Designing a nanobody against a thioredoxin-dependent peroxiredoxin

The nanobody covers two neighboring patches of this peroxiredoxin: a loop running into the start of a helix, and strands with a connecting loop where greasy side chains lie among lysines. All structures and binding changes described here come from computation, and none has been measured.

Target: MKMIEQGEKAPDFSAKDQHGNTVSLSDFKGKNIVLYFYPKDNTPGCTKEACNLRDNHAELINKGFVVLGVSPDTEESHQKFAEKFSLPFSLLADPELKIIKAYGAWGEKKMFGKKYEGLLRSTFIINKEGKIEDVIKKVKTDDHANQIFKLYN

Starting nanobody: QVQLAESGGGLVQAGGSLRLSCAASGRGEKILKEGWFRQAPGKERDFVAGITVKDLVTYYADSVKGRFTITRDNYKNTLYLQMDSLKPEDTAVYYCKGLLRNLRTGRESDVWGQGTLVTVSS

Here is the predicted structure of the unmutated complex.
């Protein structure tokens, strides 16, 4: 499966967030979107990533970004995760892997030499025209907001 | 150095359940991934299940999907294998394996436990 690249049109999405609200790409016309993909709620790496983005959320908003998270977890799981860590942005439930696969954030992983498929931790910056402005494939979970800031200084 | 020690093996009737533990001890290395392997008499050591430590993402051999559950308690530094609906063909020595990264050098290496015997009688 090929990950969507810089310059491509962002694949459309529409999904429930942790509050039961339907969140769609079209809701954010005129804003830049940080769309990040993570494997699983309430795990060490995913918690660090979400909390890092939370702690920098005000600055991301001031710079014109909306933050959206996507994982295969359910709406209910996202609600508990967001409550536990006071996450101020929407987490989109994608248990059928529709958004994840549309962005190509699903690919080969190895476990002790055996090949499997799974979520590829990644972040897509969608610009105001709905195109992929940047892709971050090597996410630093404890410093992710700075990775984004460095792209848009 | 990090060492791995398995426990929880034993004799169980077909259809029964057993829980294996693998305690990690020692220092100087970070565990990146852990897994369970098994070796039946006269056979090669086969992958059973694996888990990433950072994201707790799990992987299973087809032969155990739906019957075995791998979990990890990162606070206790202990790996578990819950084995349900056991079959005689699950009889094997079960080994814990870890992929380690040296905290000083960044070098990766493997470590194995000593093994624990599981016998499933019909």
């Amino acid at each position: 499966m090929k990950m969507i690249e810089q310059g491509e049109k962002a694949p459309d999405f529409s999904a429930k967030d942790q509050h039961g609200n339907t969140v769609s790409l079209s809701d954010f016309k005129g804003k830049n979107i940080v769309l990040y993909f993570y494997p699983k709620d309430n795990t060490p790496g995913c918690t660090k990533e979400a909390c890092n983005l939370r702690d920098n959320h005000a600055e991301l908003i001031n710079k014109g970004f909306v933050v959206l998270g996507v994982s295969p977890d359910t709406e209910e799981s996202h609600q508990k995760f967001a409550e536990k860590f006071s996450l101020p942005f929407s987490l989109l439930a994608d248990p059928e892997l529709k958004i994840i696969k549309a962005y190509g954030a699903w690919g080969e992983k190895k476990m002790f030499g055996k090949k499997y498929e799974g979520l590829l931790r990644s972040t897509f910056i969608i610009n105001k025209e709905g195109k992929i402005e940047d892709v971050i494939k090597k996410v630093k979970t404890d410093d992710h907001a700075n990775q984004i800031f460095k792209l848009y200084n | 150095q990090v060492q791995l020690a398995e426990s929880g093996g034993g004799l169980v009737q077909a259809g029964g359940s057993l829980r294996l533990s693998c305690a990690a001890s020692g220092r100087g290395e970070k565990i990146l991934k852990e897994g369970w392997f098994r070796q039946a008499p006269g056979k090669e050591r086969d992958f059973v299940a694996g888990i990433t430590v950072k994201d707790l993402v799990t992987y299973y051999a087809d032969s155990v999907k739906g019957r075995f559950t791998i979990t990890r308690d990162n606070y206790k530094n202990t790996l578990y294998l819950q084995m349900d609906s056991l079959k005689p063909e699950d009889t094997a020595v079960y080994y814990c394996k870890g992929l380690l990264r040296n905290l000083r050098t960044g070098r990766e290496s493997d470590v194995w436990g000593q093994g624990t015997l599981v016998t499933v009688s019909s």

Numbering is sequential along each chain, not by an antibody scheme. Each candidate is made from and compared with the parent, the best design so far. All mutations are in the nanobody.

What do K33E, E34Q and L56M do? In CDR1, Lys33 hydrogen-bonds to the target's Lys110 backbone and lies against Met111 and Phe112, which Glu34 only grazes. In CDR2, Leu56 rests on the target's Thr43 and Pro44.

Result: Predicted affinity increases, and this candidate becomes the parent. Glu33 keeps the greasy contacts and bonds to the Phe112 backbone instead, Gln34 stays peripheral, and Met56 rests on Thr43. An acid may suit this lysine-rich stretch, though the mutations cannot be credited separately.

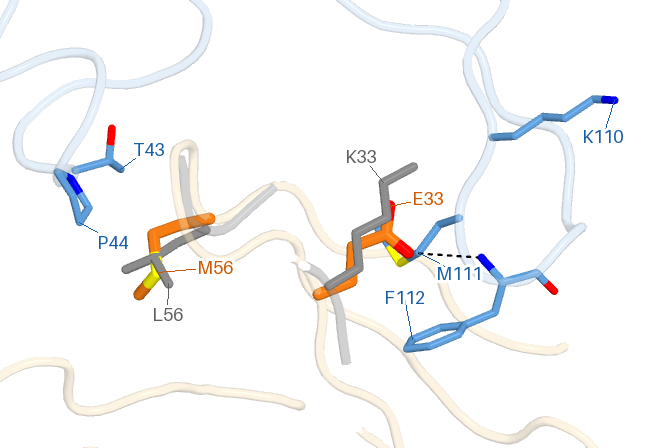
K33E and L56M with target Thr43, Pro44 and Lys110 to Phe112, showing old side chains in gray, new ones in orange and target residues in blue. In every panel, a dashed line is a polar contact in that particular model; only those that persist from model to model count as bonds in the text.

How do T52I, V53I and V57L fare in CDR2? Thr52 skims the target's Met111 and Tyr116, Val53 skims Pro44, and Val57 leans on Tyr116.

Result: Predicted affinity decreases sharply, and the parent stays. No reliable binding arrangement emerges, so crowding by the larger side chains is only a guess.

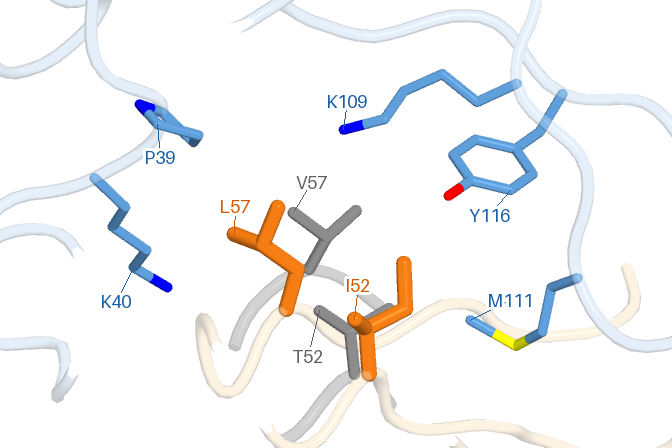
V57L and T52I with target Pro39, Lys109, Met111 and Tyr116.

What follows from K54D, V57H and R104V? Lys54 makes a backbone hydrogen bond with the target's Gly45, touches Thr141 and sits near the like-charged Arg121. Val57 contacts Tyr116, while Arg104 in CDR3 has no lasting partner.

Result: The set is expected to enhance affinity and is carried forward. Asp54 keeps the Gly45 bond and adds a backbone hydrogen bond to Thr43, His57 stays on Tyr116, and Val104 remains free. The nanobody's Asp55 switches its salt bridge from Arg121 to Lys109. Relief of repulsion near Arg121 plausibly contributes.

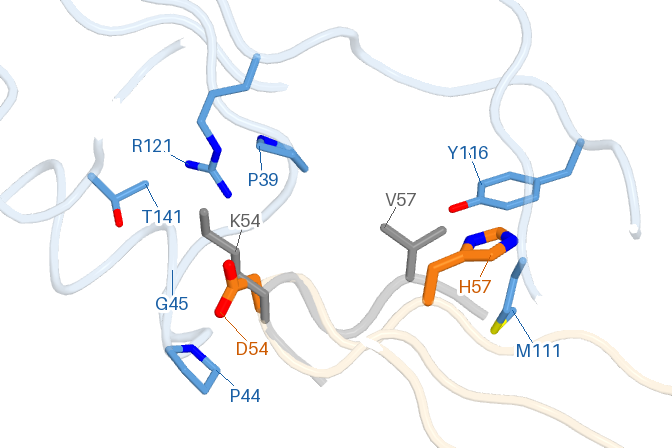
K54D and V57H with target Gly45, Tyr116, Arg121 and Thr141.

What if E33K and H57V restore the starting residues? Glu33 bonds to the target's Phe112 backbone, and His57 lies against Tyr116.

Result: Predicted affinity decreases, so both mutations are dropped. Lys33 returns to the Lys110 backbone, Val57 still touches Tyr116, and the nanobody's Asp55 trades Lys109 for Arg121. This suggests that Glu33, His57 or both are useful.

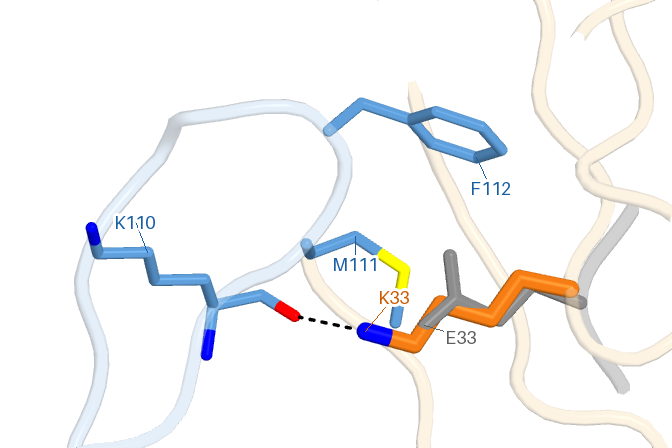
E33K with target Lys110, Met111 and Phe112.

What comes of I51V, D55L and T58A? Ile51 and Thr58 only brush the target's Met111. Asp55 rests on Pro39 and forms a salt bridge with Lys109.

Result: These mutations are expected to reduce affinity greatly and are discarded. Val51 and Ala58 remain marginal, and Leu55 keeps Pro39 but cannot pair with Lys109. The lost charge may be the cost, even though the nanobody's Asp54 now pairs with Arg121.

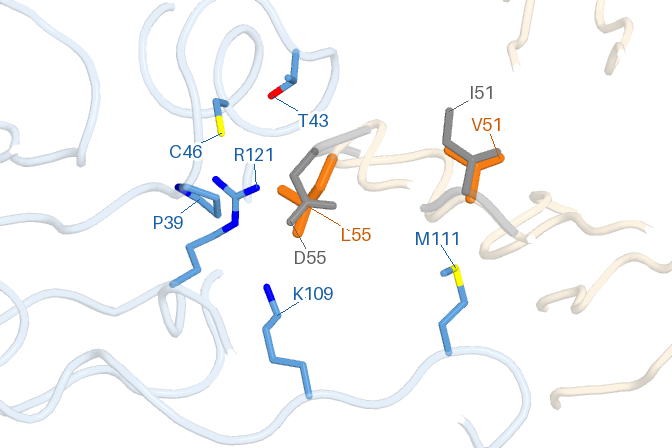
D55L and I51V with target Pro39, Lys109, Met111 and Arg121.

How does the parent respond to D54V and H57M? Asp54 hydrogen-bonds with the target's Thr43 and Gly45, and His57 contacts Tyr116.

Result: Predicted affinity decreases steeply, leaving the parent in place. Val54 retains only the Gly45 backbone bond, and Met57 hardly reaches Tyr116. Both patches seem to lose their close fit.

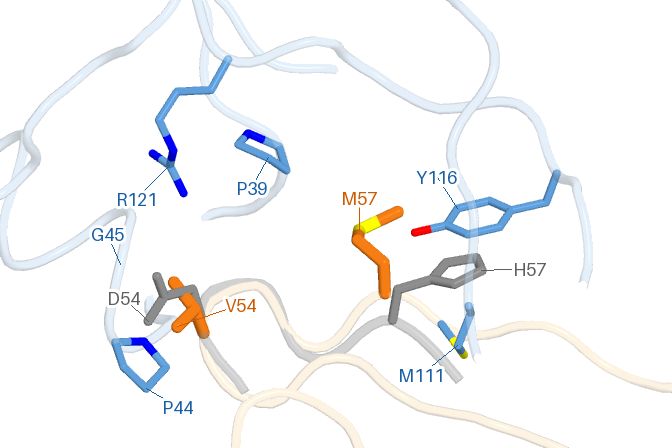
D54V and H57M with target Gly45, Met111, Tyr116 and Arg121.

What happens with G35I and Y59W? Gly35 in CDR1 is just within reach of the target's Phe112, and Tyr59 in CDR2 lies against Lys114 and Tyr116.

Result: A large decrease in affinity is predicted, and neither mutation is kept. The nanobody cannot be placed with confidence. Both mutations add bulk, but there are no dependable contacts to show whether that is the cause.

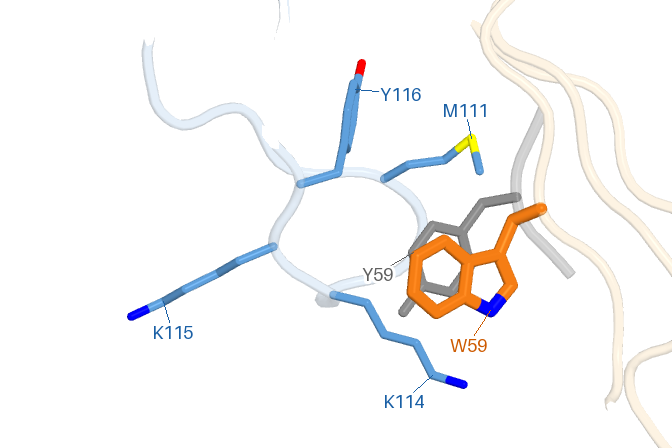
Y59W with target Met111, Lys114 and Tyr116.

What about Q34M and Y59D? Gln34 grazes the target's Phe112, while Tyr59 contacts Lys114 and Tyr116.

Result: This pair is expected to enhance affinity and gives the new parent. Asp59 forms a salt bridge with Lys114, and the nanobody's His57 gains contact with Met111. Met34 stays peripheral, so the charge pair is the likelier explanation.

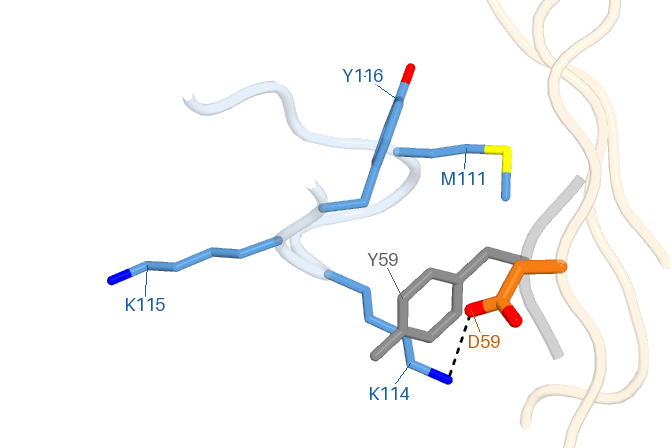
Y59D with target Met111, Lys114 and Tyr116.

What is the effect of G35S, V53Y and L99D? Gly35 and CDR3's Leu99 lightly touch the target's Phe112, and Val53 lightly touches Pro44.

Result: Predicted affinity decreases greatly, and the parent is retained. Ser35 and Tyr53 remain marginal, Asp99 has no stable partner, and the nanobody's Lys97 leaves Phe112. More polar surroundings may suit that ring poorly, though it gains other contacts.

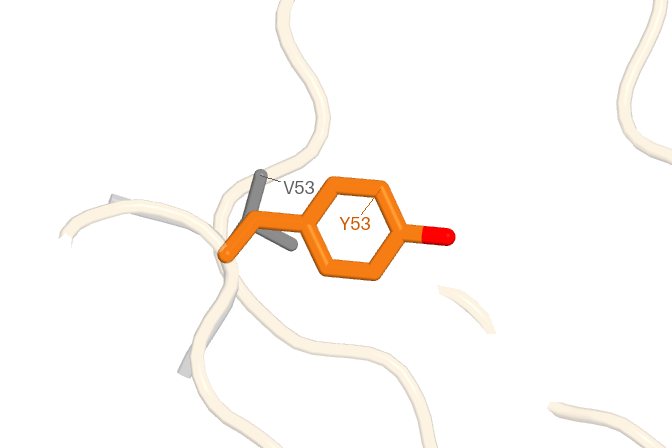
V53Y, with no target residue near enough to be drawn.

Where do E33P, G50N and T52F lead? Glu33 contacts the target's Met111 and Phe112 and bonds to the latter's backbone. Gly50 skims both, and Thr52 rests on Met111.

Result: The candidate is set aside, with a large decrease in predicted affinity. Pro33 loses hold of the target. Asn50 and Phe52 touch Met111, but the nanobody's Asp54 loses its Gly45 bond and Asp55 leaves Pro39, suggesting that added bulk displaces CDR2.

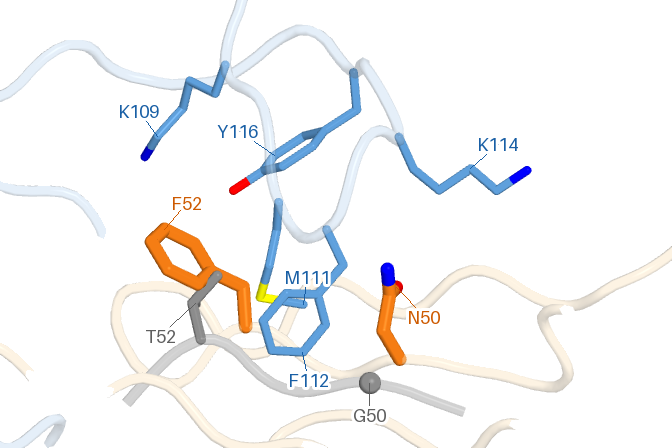
T52F and G50N with target Met111, Phe112 and Tyr116.

What changes with E33N and G50D? Again, Glu33 holds the target's Met111 and Phe112, and Gly50 skims them.

Result: The pair is expected to reduce affinity sharply and is not adopted. Asn33 touches Phe112 without the hydrogen bond, while Asp50 meets both residues and bonds to the backbone of Phe112 and Gly113. These gains may not repay the lost bond and the burial of a charge.

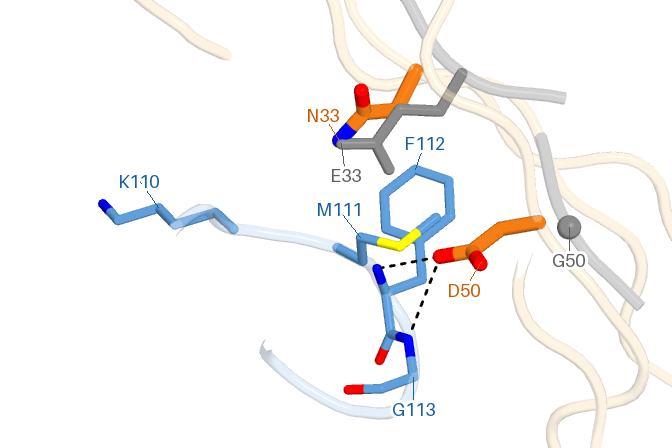
E33N and G50D with target Met111, Phe112 and Gly113.

How do I51Y, D54I and H57Y compare? Ile51 brushes the target's Met111, and His57 lies against Met111 and Tyr116. In this parent, Asp54 bonds with Thr43 and Gly45 and also pairs with Arg121.

Result: Predicted affinity decreases greatly, so the parent stands. Tyr51 and Tyr57 make much the same contacts as before, but Ile54 loses the hydrogen bonds and the salt bridge. That loss is the likeliest cause.

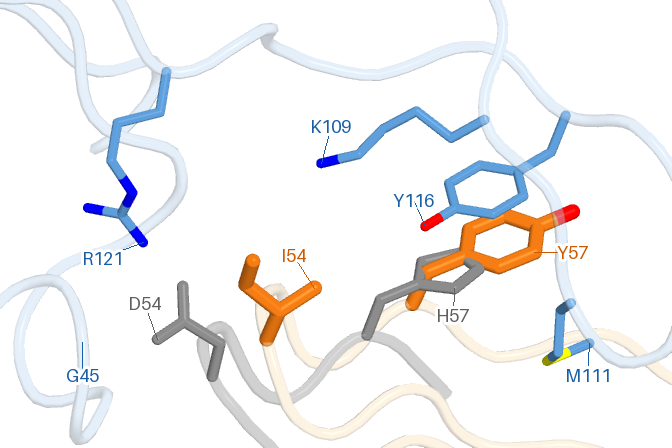
D54I and H57Y with target Gly45, Met111, Tyr116 and Arg121.

What do I51F and D55N bring? Ile51 grazes the target's Met111, and Asp55 contacts Pro39 and pairs with Lys109.

Result: Affinity is predicted to decrease steeply, and the mutations are dropped. Phe51 stays marginal, while Asn55 keeps Pro39 without the salt bridge. Asparagine resembles aspartate in shape, which points to charge, but position 51 changed here just as it did alongside D55L.

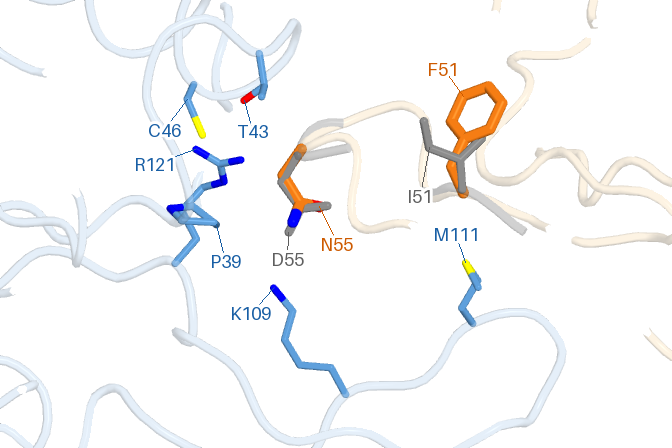
D55N and I51F with target Pro39, Lys109, Met111 and Arg121.

What of G35Y, G50P and T52K? Both glycines lie at the edge of the target's Phe112, Gly50 also skims Met111, and Thr52 rests on Met111.

Result: The set is expected to reduce affinity greatly and is left behind. Tyr35 meets Phe112 as the nanobody's Lys97 loses it, and Pro50 and Lys52 touch Met111. Bulk or altered backbone geometry at the glycines may be responsible, as may an added positive charge near the target's lysines.

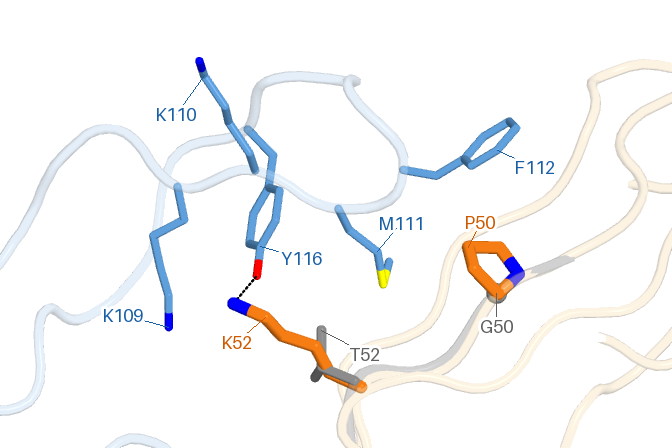
T52K and G50P with target Lys109, Met111 and Phe112.

How do D59N and K97L turn out? Asp59 pairs with the target's Lys114, and Lys97 in CDR3 lies against Phe112.

Result: Predicted affinity decreases, and the parent is unchanged. Leu97 keeps the Phe112 contact, while Asn59 gives up the salt bridge and touches Met111, which the nanobody's His57 leaves. The missing charge pair is the probable reason.

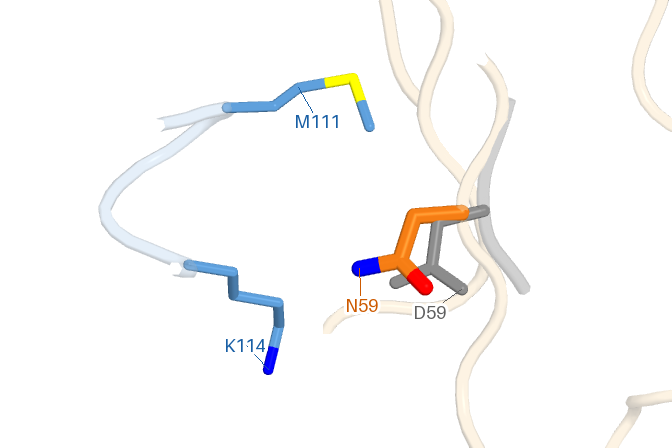
D59N with target Met111 and Lys114.

The best design is the candidate that introduced Q34M and Y59D. Relative to the start it carries K33E, E34M, K54D, L56M, V57H, Y59D and R104V. Its predicted affinity is far higher, and its interface is modelled with confidence.

Final nanobody: QVQLAESGGGLVQAGGSLRLSCAASGRGEKILEMGWFRQAPGKERDFVAGITVDDMHTDYADSVKGRFTITRDNYKNTLYLQMDSLKPEDTAVYYCKGLLRNLVTGRESDVWGQGTLVTVSS

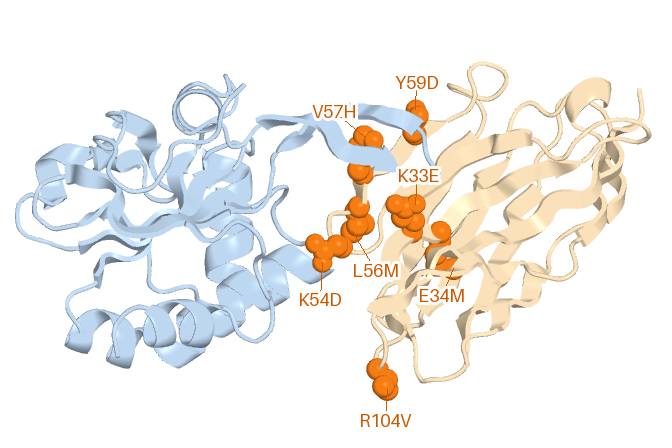
The final complex, with the target in pale blue, the nanobody in pale orange and side chains that differ from the start as orange spheres.

The predictions favor a binder that meets this target's positive charges with acids, mostly from CDR2: Asp54 for Arg121, Asp55 for Lys109 and Asp59 for Lys114. They also favor hydrogen bonds to the target's backbone, from Glu33 at Phe112 and from Asp54 at Gly45. Close nonpolar contact completes the fit, with the nanobody's Thr52 and His57 on Met111, His57 on Tyr116, Phe37 and Lys97 on Phe112, and Met56 on Thr43 and Pro44.

The predictions discourage neutral or greasy replacements for those acids, larger residues at the nanobody's Gly35, Gly50 and Thr52, and lysine at positions 33 and 54. Because mutations always came in groups, each single-position preference remains an inference.